Biochemist: The target is a Tat pathway signal sequence domain protein from Fodinicurvata, possibly just one domain of it. The site lies mostly on its strands.

Target sequence: MKRNKLLAMALSGLVTGGLAMSAAAQDDMEEAAPAEGVTLELNKLEQVDQTCRAYMLFKNDSGSDFDQFRLDLVLFDAEGVISRRIAIEAAPLETGRSTVKFFDFSEQQCADIDRMLVNGVSPCADASGEREDCADILELANRTEVEFYQ

Starting 88-residue minibinder: QIIFEEDDGLIRLNVKNLTDDEMVATLRVQYEDEDYPIIAATKILLPGEEKALPYYYDDDSDERIYVYIEILYKGNSYMFPFENIKAQ

The predicted pose of the binder on its target:
Amino acid sequence: MKRNKLLAMALSGLVTGGLAMSAAAQDDMEEAAPAEGVTLELNKLEQVDQTCRAYMLFKNDSGSDFDQFRLDLVLFDAEGVISRRIAIEAAPLETGRSTVKFFDFSEQQCADIDRMLVNGVSPCADASGEREDCADILELANRTEVEFYQ
Amino acid sequence: QIIFEEDDGLIRLNVKNLTDDEMVATLRVQYEDEDYPIIAATKILLPGEEKALPYYYDDDSDERIYVYIEILYKGNSYMFPFENIKAQ
Repeated sequence: MKRNKLLAMALSGLVTGGLAMSAAAQDDMEEAAPAEGVTLELNKLEQVDQTCRAYMLFKNDSGSDFDQFRLDLVLFDAEGVISRRIAIEAAPLETGRSTVKFFDFSEQQCADIDRMLVNGVSPCADASGEREDCADILELANRTEVEFYQ
Repeated sequence: QIIFEEDDGLIRLNVKNLTDDEMVATLRVQYEDEDYPIIAATKILLPGEEKALPYYYDDDSDERIYVYIEILYKGNSYMFPFENIKAQ
């Protein structure tokens, strides 16, 4: 039988030392780190006669007020073929606020949209001028059956 | 009623709903050299409401732009270029 168990007890003492610092384990549970970008949620597509109305929720946590934030959108049909390219202007976007904006795609059946690609964000500008990083700070969310991605 | 204003890279359309029913106004922009439209803003206007539809553009560019407003009212769609419009 091995008598080396005594060395393990010394290490057990160090465990107690941490360990009111169990704050470290609680830090692993701190998952709601503040976002520092712009979240765009595709919330609803509503068919209004011959127009598909897209409801988009913008949450701007970037610290900047945007005067331009143009999204280059590409729409795909159910066969995976590009059906439309259309831009939407999300600005003005005020930092620290959530805003619902509506965009009407004329002559569009919502049911004919299979996927919606955010192909880029340009132009993008705040009070300091043009920015080149807006696609990098954009986070997408989706509550619809349409695939929404960048 | 639609009042069009332009000032150094800002287009602003002010739309007032003078009717007893809801209307939806969409500001559409088309650059001459691009083959896709820009939806600059869509606003829902309840009776008596007035809202602005702004669009910022680069006034240093020599690219021509065409500006339209689309009004959806009682199931019908109306498209107007650069005009003052009074809703019924």

How do they meet?

Structural biologist: Binder strand 4 forms backbone hydrogen bonds with target A87 and E89, while binder I39 rests against target I86, I88, F103 and F105. Charged target residues, including R70, R84, R85 and D104, lie nearby. All structures and binding effects here are computed and would need confirming by experiment.

Biochemist: Each mutant is compared with the parent sequence, the best so far. Which direction does binding move with T42S and I44L?

Structural biologist: Sharply upward, by prediction, so both enter the parent sequence. In a binder loop, S42 forms a backbone-to-backbone hydrogen bond with target F102, and neighboring A41 gains packing against target K101 and F103. L44, on strand 5, only grazes F102. The smaller serine may let the loop settle closer.

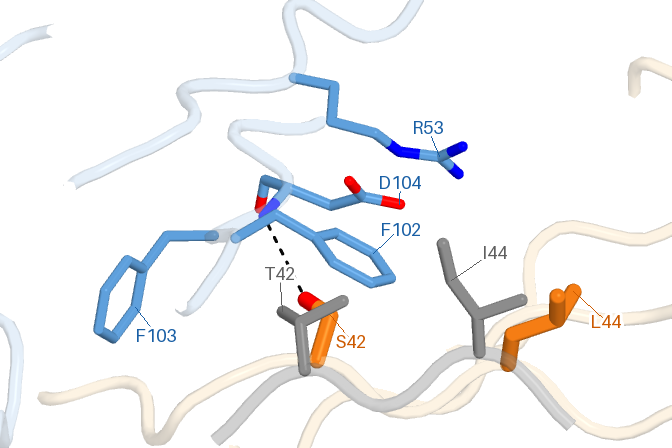
T42S and I44L near target F102 and D104, with old side chains gray, new ones orange and target residues blue. In every panel, a dashed line is a polar contact in that particular model; the discussion ignores those that don't recur across predictions.

Biochemist: True or false: the P37E, I38T mutant binds less tightly than the parent sequence.

Structural biologist: False; it is predicted to bind more tightly, and both mutations are kept. On strand 4, E37 adds a salt bridge to target R84, and T38 keeps isoleucine's packing while hydrogen bonding to target R70. Binder E34 also pairs with R70. Acids and hydroxyls plausibly suit this arginine-rich patch.

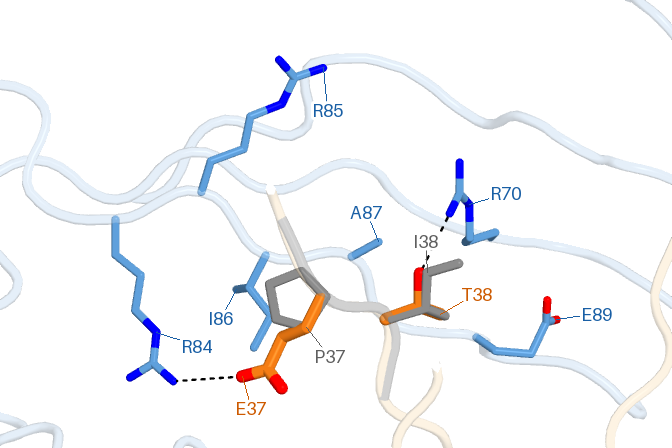
P37E and I38T with target R70, R84 and A87.

Biochemist: What's the verdict on V29L with T38I?

Structural biologist: Unfavorable: weaker predicted binding. Binder position 29, on strand 3, makes no lasting target contact either way. Isoleucine at 38 still packs but cannot hydrogen bond to target R70, and binder E34's salt bridge goes too, which probably explains the decline.

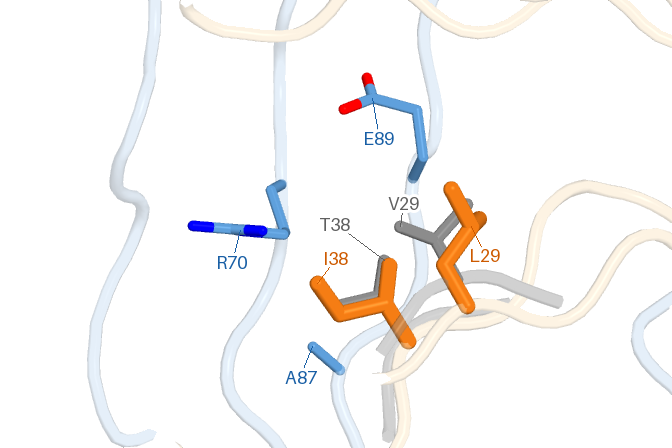
T38I and V29L, with target R70, A87 and E89.

Biochemist: True or false: V24K with I39F strengthens binding.

Structural biologist: False; modelled binding gets much weaker. K24, on strand 3, puts a positive charge beside target R53. F39 keeps the backbone bonds but loses packing with target I88 and F103. Repulsion and a poorly fitting ring could both contribute.

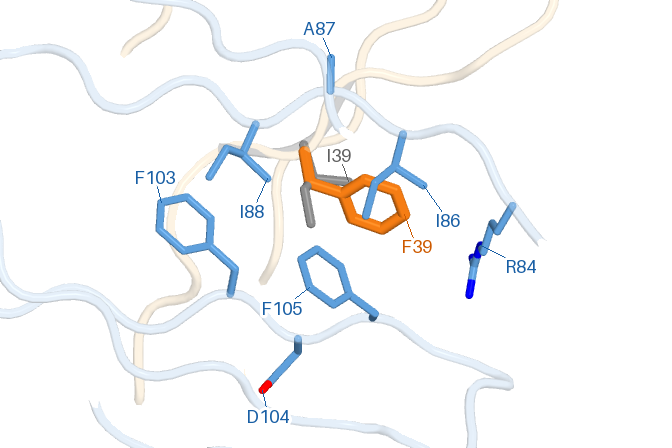
I39F among target I86, I88, F103 and F105.

Biochemist: Do E37D and A40G strengthen binding?

Structural biologist: No, predicted binding stays about the same. The shorter D37 loses the bridge to target R84 and packing on I86, but keeps its backbone bond to A87. Binder loop position 40 hardly touches the target either way. That salt bridge therefore seems dispensable.

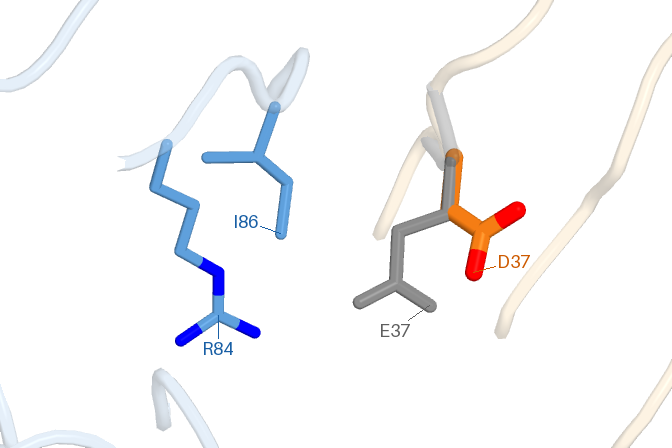
E37D beside target R84 and I86.

Biochemist: I'm worried Y36D and L44E might wreck binding. Should I be?

Structural biologist: Yes, binding is predicted to worsen. In the loop before strand 4, D36 gains a salt bridge to target R85 but gives up tyrosine's packing on A87. E44 scarcely reaches target F102, and binder E37 loses its bridge. A new charge pair apparently cannot repay those losses.

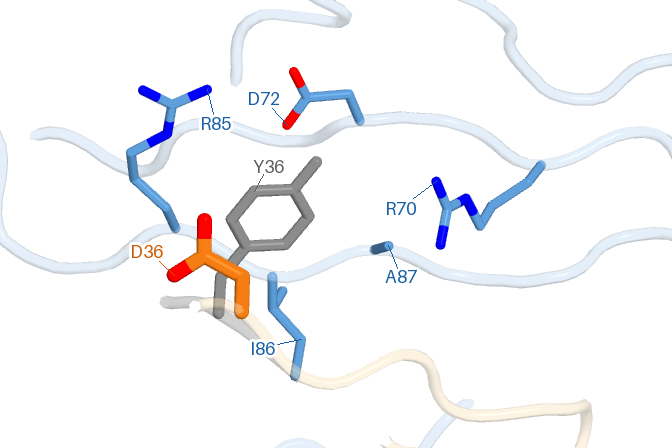
Y36D near target R85 and A87.

Biochemist: Which way does binding move with L44I and F80I?

Structural biologist: Nowhere; the prediction stays flat. Either hydrophobic side chain at 44 can lie against target F102, and binder position 80, on strand 8, has no regular contact. This hints that T42S drove the first mutant's gain.

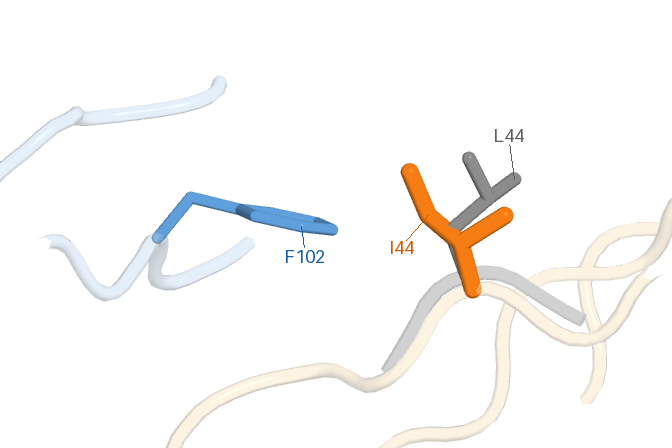
L44I next to target F102.

Biochemist: True or false: the Y31W, I39V mutant binds less tightly than the parent sequence.

Structural biologist: False; computed binding is roughly equal. Both rings at 31, on strand 3, just brush target R70. V39 retains the backbone bonds and packing on target I86, but loses I88, F103 and F105. A smaller branched residue seems tolerated, perhaps helped by binder R28's new hydrogen bonds to target D104 and S106.

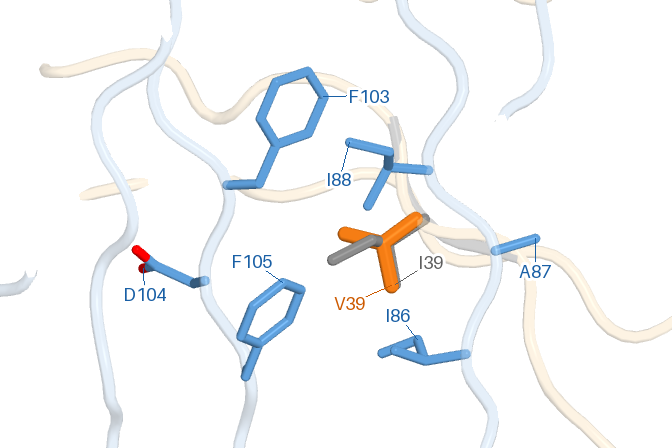
I39V with target I86, I88, F103 and F105.

Biochemist: What's the verdict on T38R and G75N?

Structural biologist: Strongly unfavorable: much weaker predicted binding. R38 replaces a hydrogen bond to target R70 with a like charge beside it. The binder shifts, and its E34 bridge disappears. N75, in a loop, gains packing on target D49, but repulsion at 38 likely dominates.

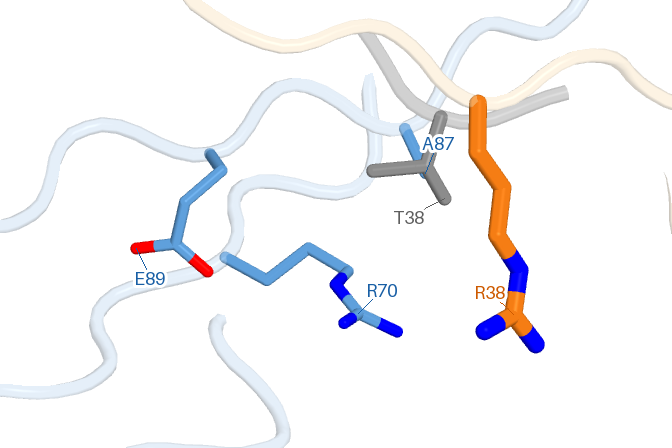
T38R beside target R70 and A87.

Biochemist: True or false: Y31S with L44D strengthens binding.

Structural biologist: False; binding is expected to weaken. S31 loses tyrosine's faint contact with target R70, and D44 hardly meets target F102. The binder moves, and its E34 and T38 lose their polar bonds to R70. Both mutants with an acid at 44 decline, suggesting F102 prefers a hydrophobic neighbor, though each carries another mutation.

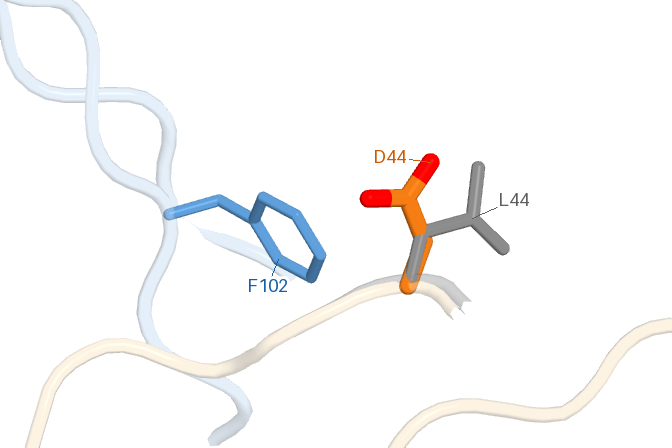
L44D near target F102.

Biochemist: Do A40G and Y56T strengthen binding?

Structural biologist: No, modelled binding hardly changes. G40 remains marginal to the interface. On strand 6, T56 packs against target Q68 instead of D67 and keeps the backbone hydrogen bond to Q68, so the ring appears unnecessary.

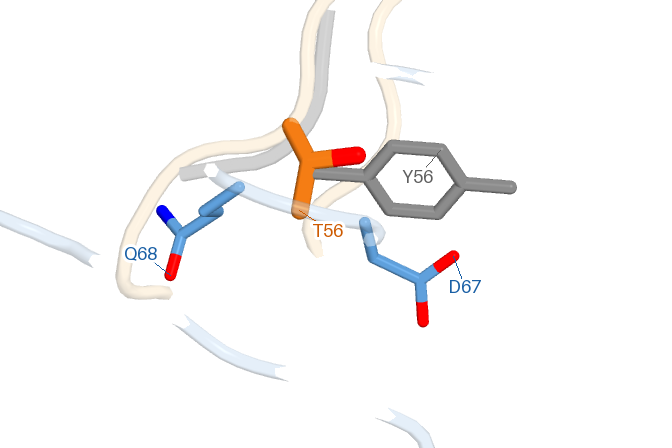
Y56T with target D67 and Q68.

Biochemist: Should I worry that L72K and Q88N might wreck binding?

Structural biologist: No, they are predicted to enhance it, and both join the parent sequence. On strand 7, leucine only skims target R53 and D104, whereas K72 forms a salt bridge with D104 and hydrogen bonds to target T51 and S106. Binder position 88, at the chain's end, makes no stable contact, so the lysine is the likely cause.

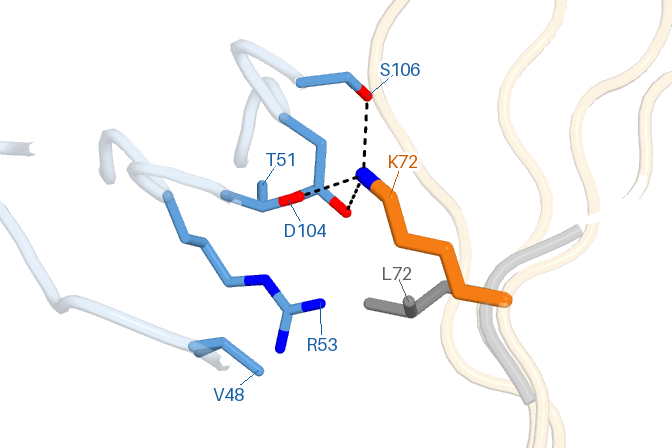
L72K among target T51, R53, D104 and S106.

Biochemist: Which direction does binding move with Y36E and I39M?

Structural biologist: Downward, in the prediction. E36 abandons packing on target R85 and A87 and sits near the like charge of target D72. M39 keeps target F103 and F105 but loses I86 and I88. Binder E37 also loses its backbone bond to A87, suggesting the strand's start loosens.

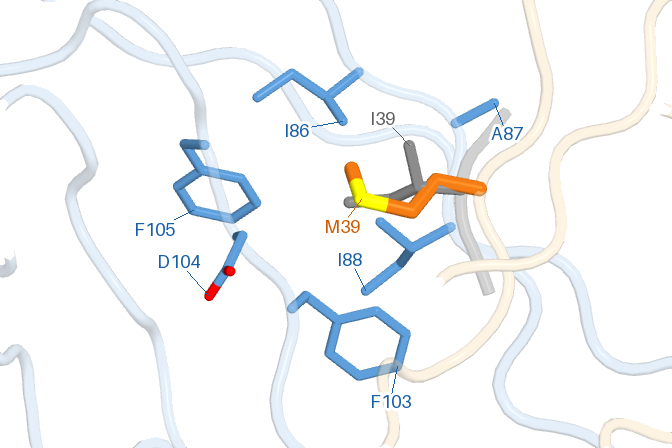
I39M with target I86, I88, F103 and F105.

Biochemist: True or false: the Y36F, A40V mutant binds less tightly than the parent sequence.

Structural biologist: True, far less tightly by prediction. F36 packs on target R85 and A87 as tyrosine does. V40 still makes little contact, yet binder I39 loses target I88 and F103. Branching at 40 may distort the loop, though the contacts hardly explain so large a drop.

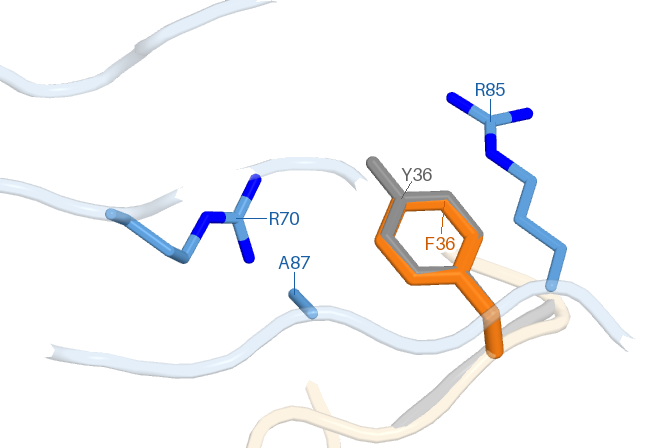
Y36F against target R85 and A87.

Biochemist: What's the verdict on T38V and E70R?

Structural biologist: Very unfavorable: far weaker computed binding. Valine has threonine's shape without its hydroxyl, so the hydrogen bond to target R70 goes, as does binder E34's bridge. On binder strand 7, the new arginine merely packs on target S106, where glutamate makes a hydrogen bond. Either mutation could be responsible.

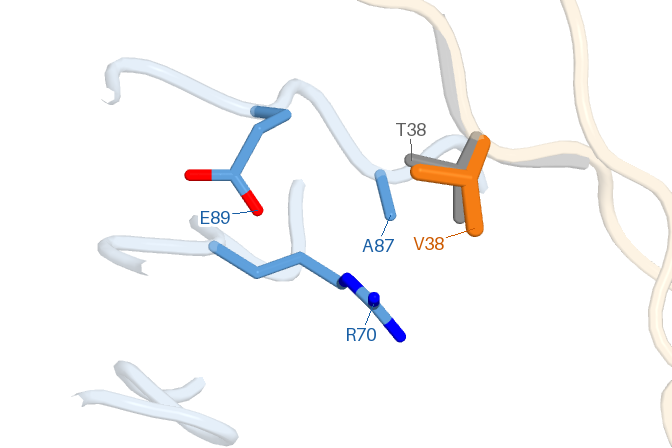
T38V beside target R70 and A87.

Biochemist: True or false: R28H with A41Y strengthens binding.

Structural biologist: False; predicted binding gets weaker. H28, on strand 3, loses arginine's light contact with target S106. Y41 packs on target K101 and F103 like alanine, but binder I39 loses F103 and binder P54 loses target P92. The ring may crowd this loop.

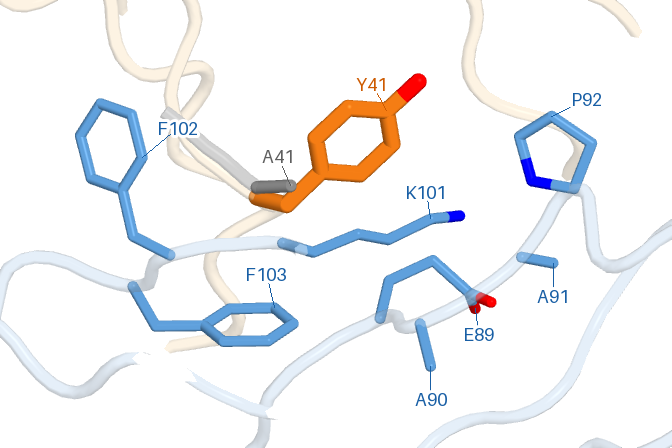
A41Y near target P92, K101 and F103.

Biochemist: Do Y36F and Y56R strengthen binding?

Structural biologist: No, it is expected to stay about level. F36 again preserves tyrosine's packing, while R56 lies against target D67 and Q68, with a backbone bond to Q68. The hydroxyl at 36 seems optional, which points to A40V as the earlier problem.

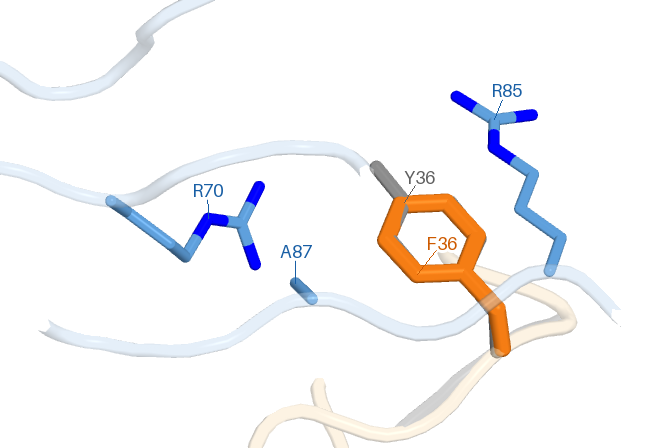
Y36F with target R70, R85 and A87.

Biochemist: Might Y36K and S42Q wreck binding?

Structural biologist: They are predicted to worsen it. K36 packs widely but brings positive charge near target R70 and R85, and binder E37 loses its bridge. Q42 gains hydrogen bonds to target D104 but loses the backbone pairing with F102. The added contacts apparently don't compensate.

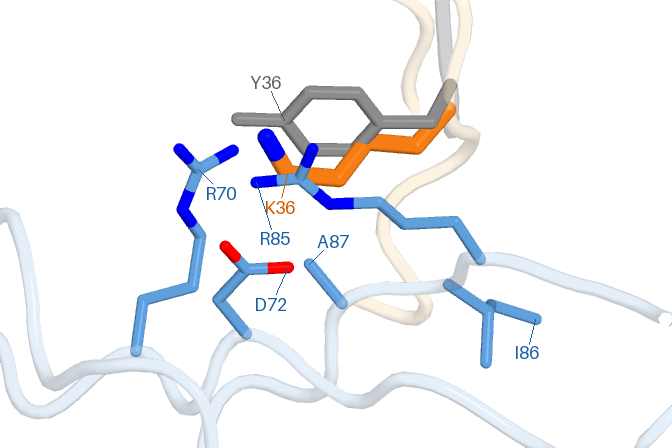
Y36K between target R70, D72 and R85.

Biochemist: Which way does binding move with A41Y and S42Q?

Structural biologist: Steeply downward, by prediction. Y41 trades target K101 for P92, and Q42 again contacts target D104 while losing backbone pairing with F102. Binder E70 and K72 both lose their hydrogen bonds to target S106. Two bulky residues probably overfill this loop.

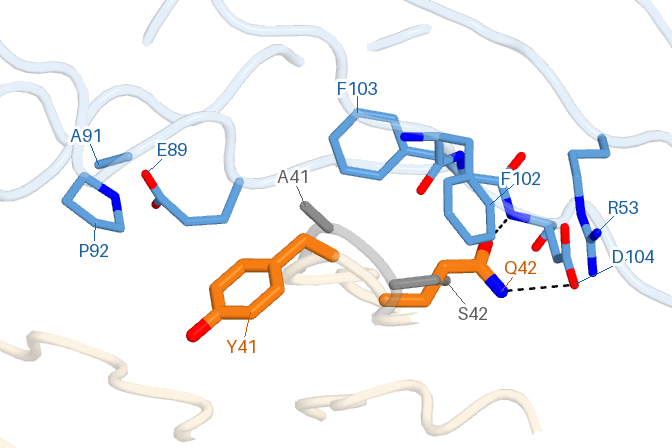
S42Q and A41Y near target P92, F102 and D104, with the old binder overlaid on the new pose.

Biochemist: Which design is best overall?

Structural biologist: The one carrying P37E, I38T, T42S, I44L, L72K and Q88N. Its interface is confidently modelled, and its predicted binding is far better than the starting design's.

Final sequence: QIIFEEDDGLIRLNVKNLTDDEMVATLRVQYEDEDYETIAASKLLLPGEEKALPYYYDDDSDERIYVYIEIKYKGNSYMFPFENIKAN

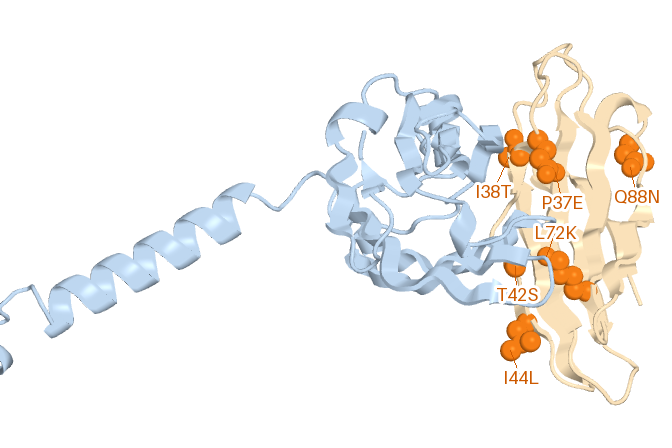
The final complex, with the target pale blue, the binder pale orange and side chains differing from the start as orange spheres.

Biochemist: So what does this target want from a binder?

Structural biologist: With the caution that mutations always come in pairs here, the predictions favor a strand whose backbone pairs with target A87 and E89. It should carry threonine at binder 38 for target R70, supported by binder E34, and isoleucine or valine at 39 for the hydrophobic patch. An acid fits at 37, though its salt bridge seems optional.

Around that strand, they favor an aromatic ring at binder 36, small residues at 40 to 42, including serine pairing with target F102, and leucine or isoleucine at 44. Lysine at 72 suits target D104, T51 and S106, with glutamate at 70 also reaching S106. Position 56 appears permissive.

They argue against bulk in the 40 to 42 loop, phenylalanine or methionine at 39, losing the hydroxyl at 38, acids at 36 or 44, and positive charges at 24, 36 or 38, where the binder faces the target's arginines.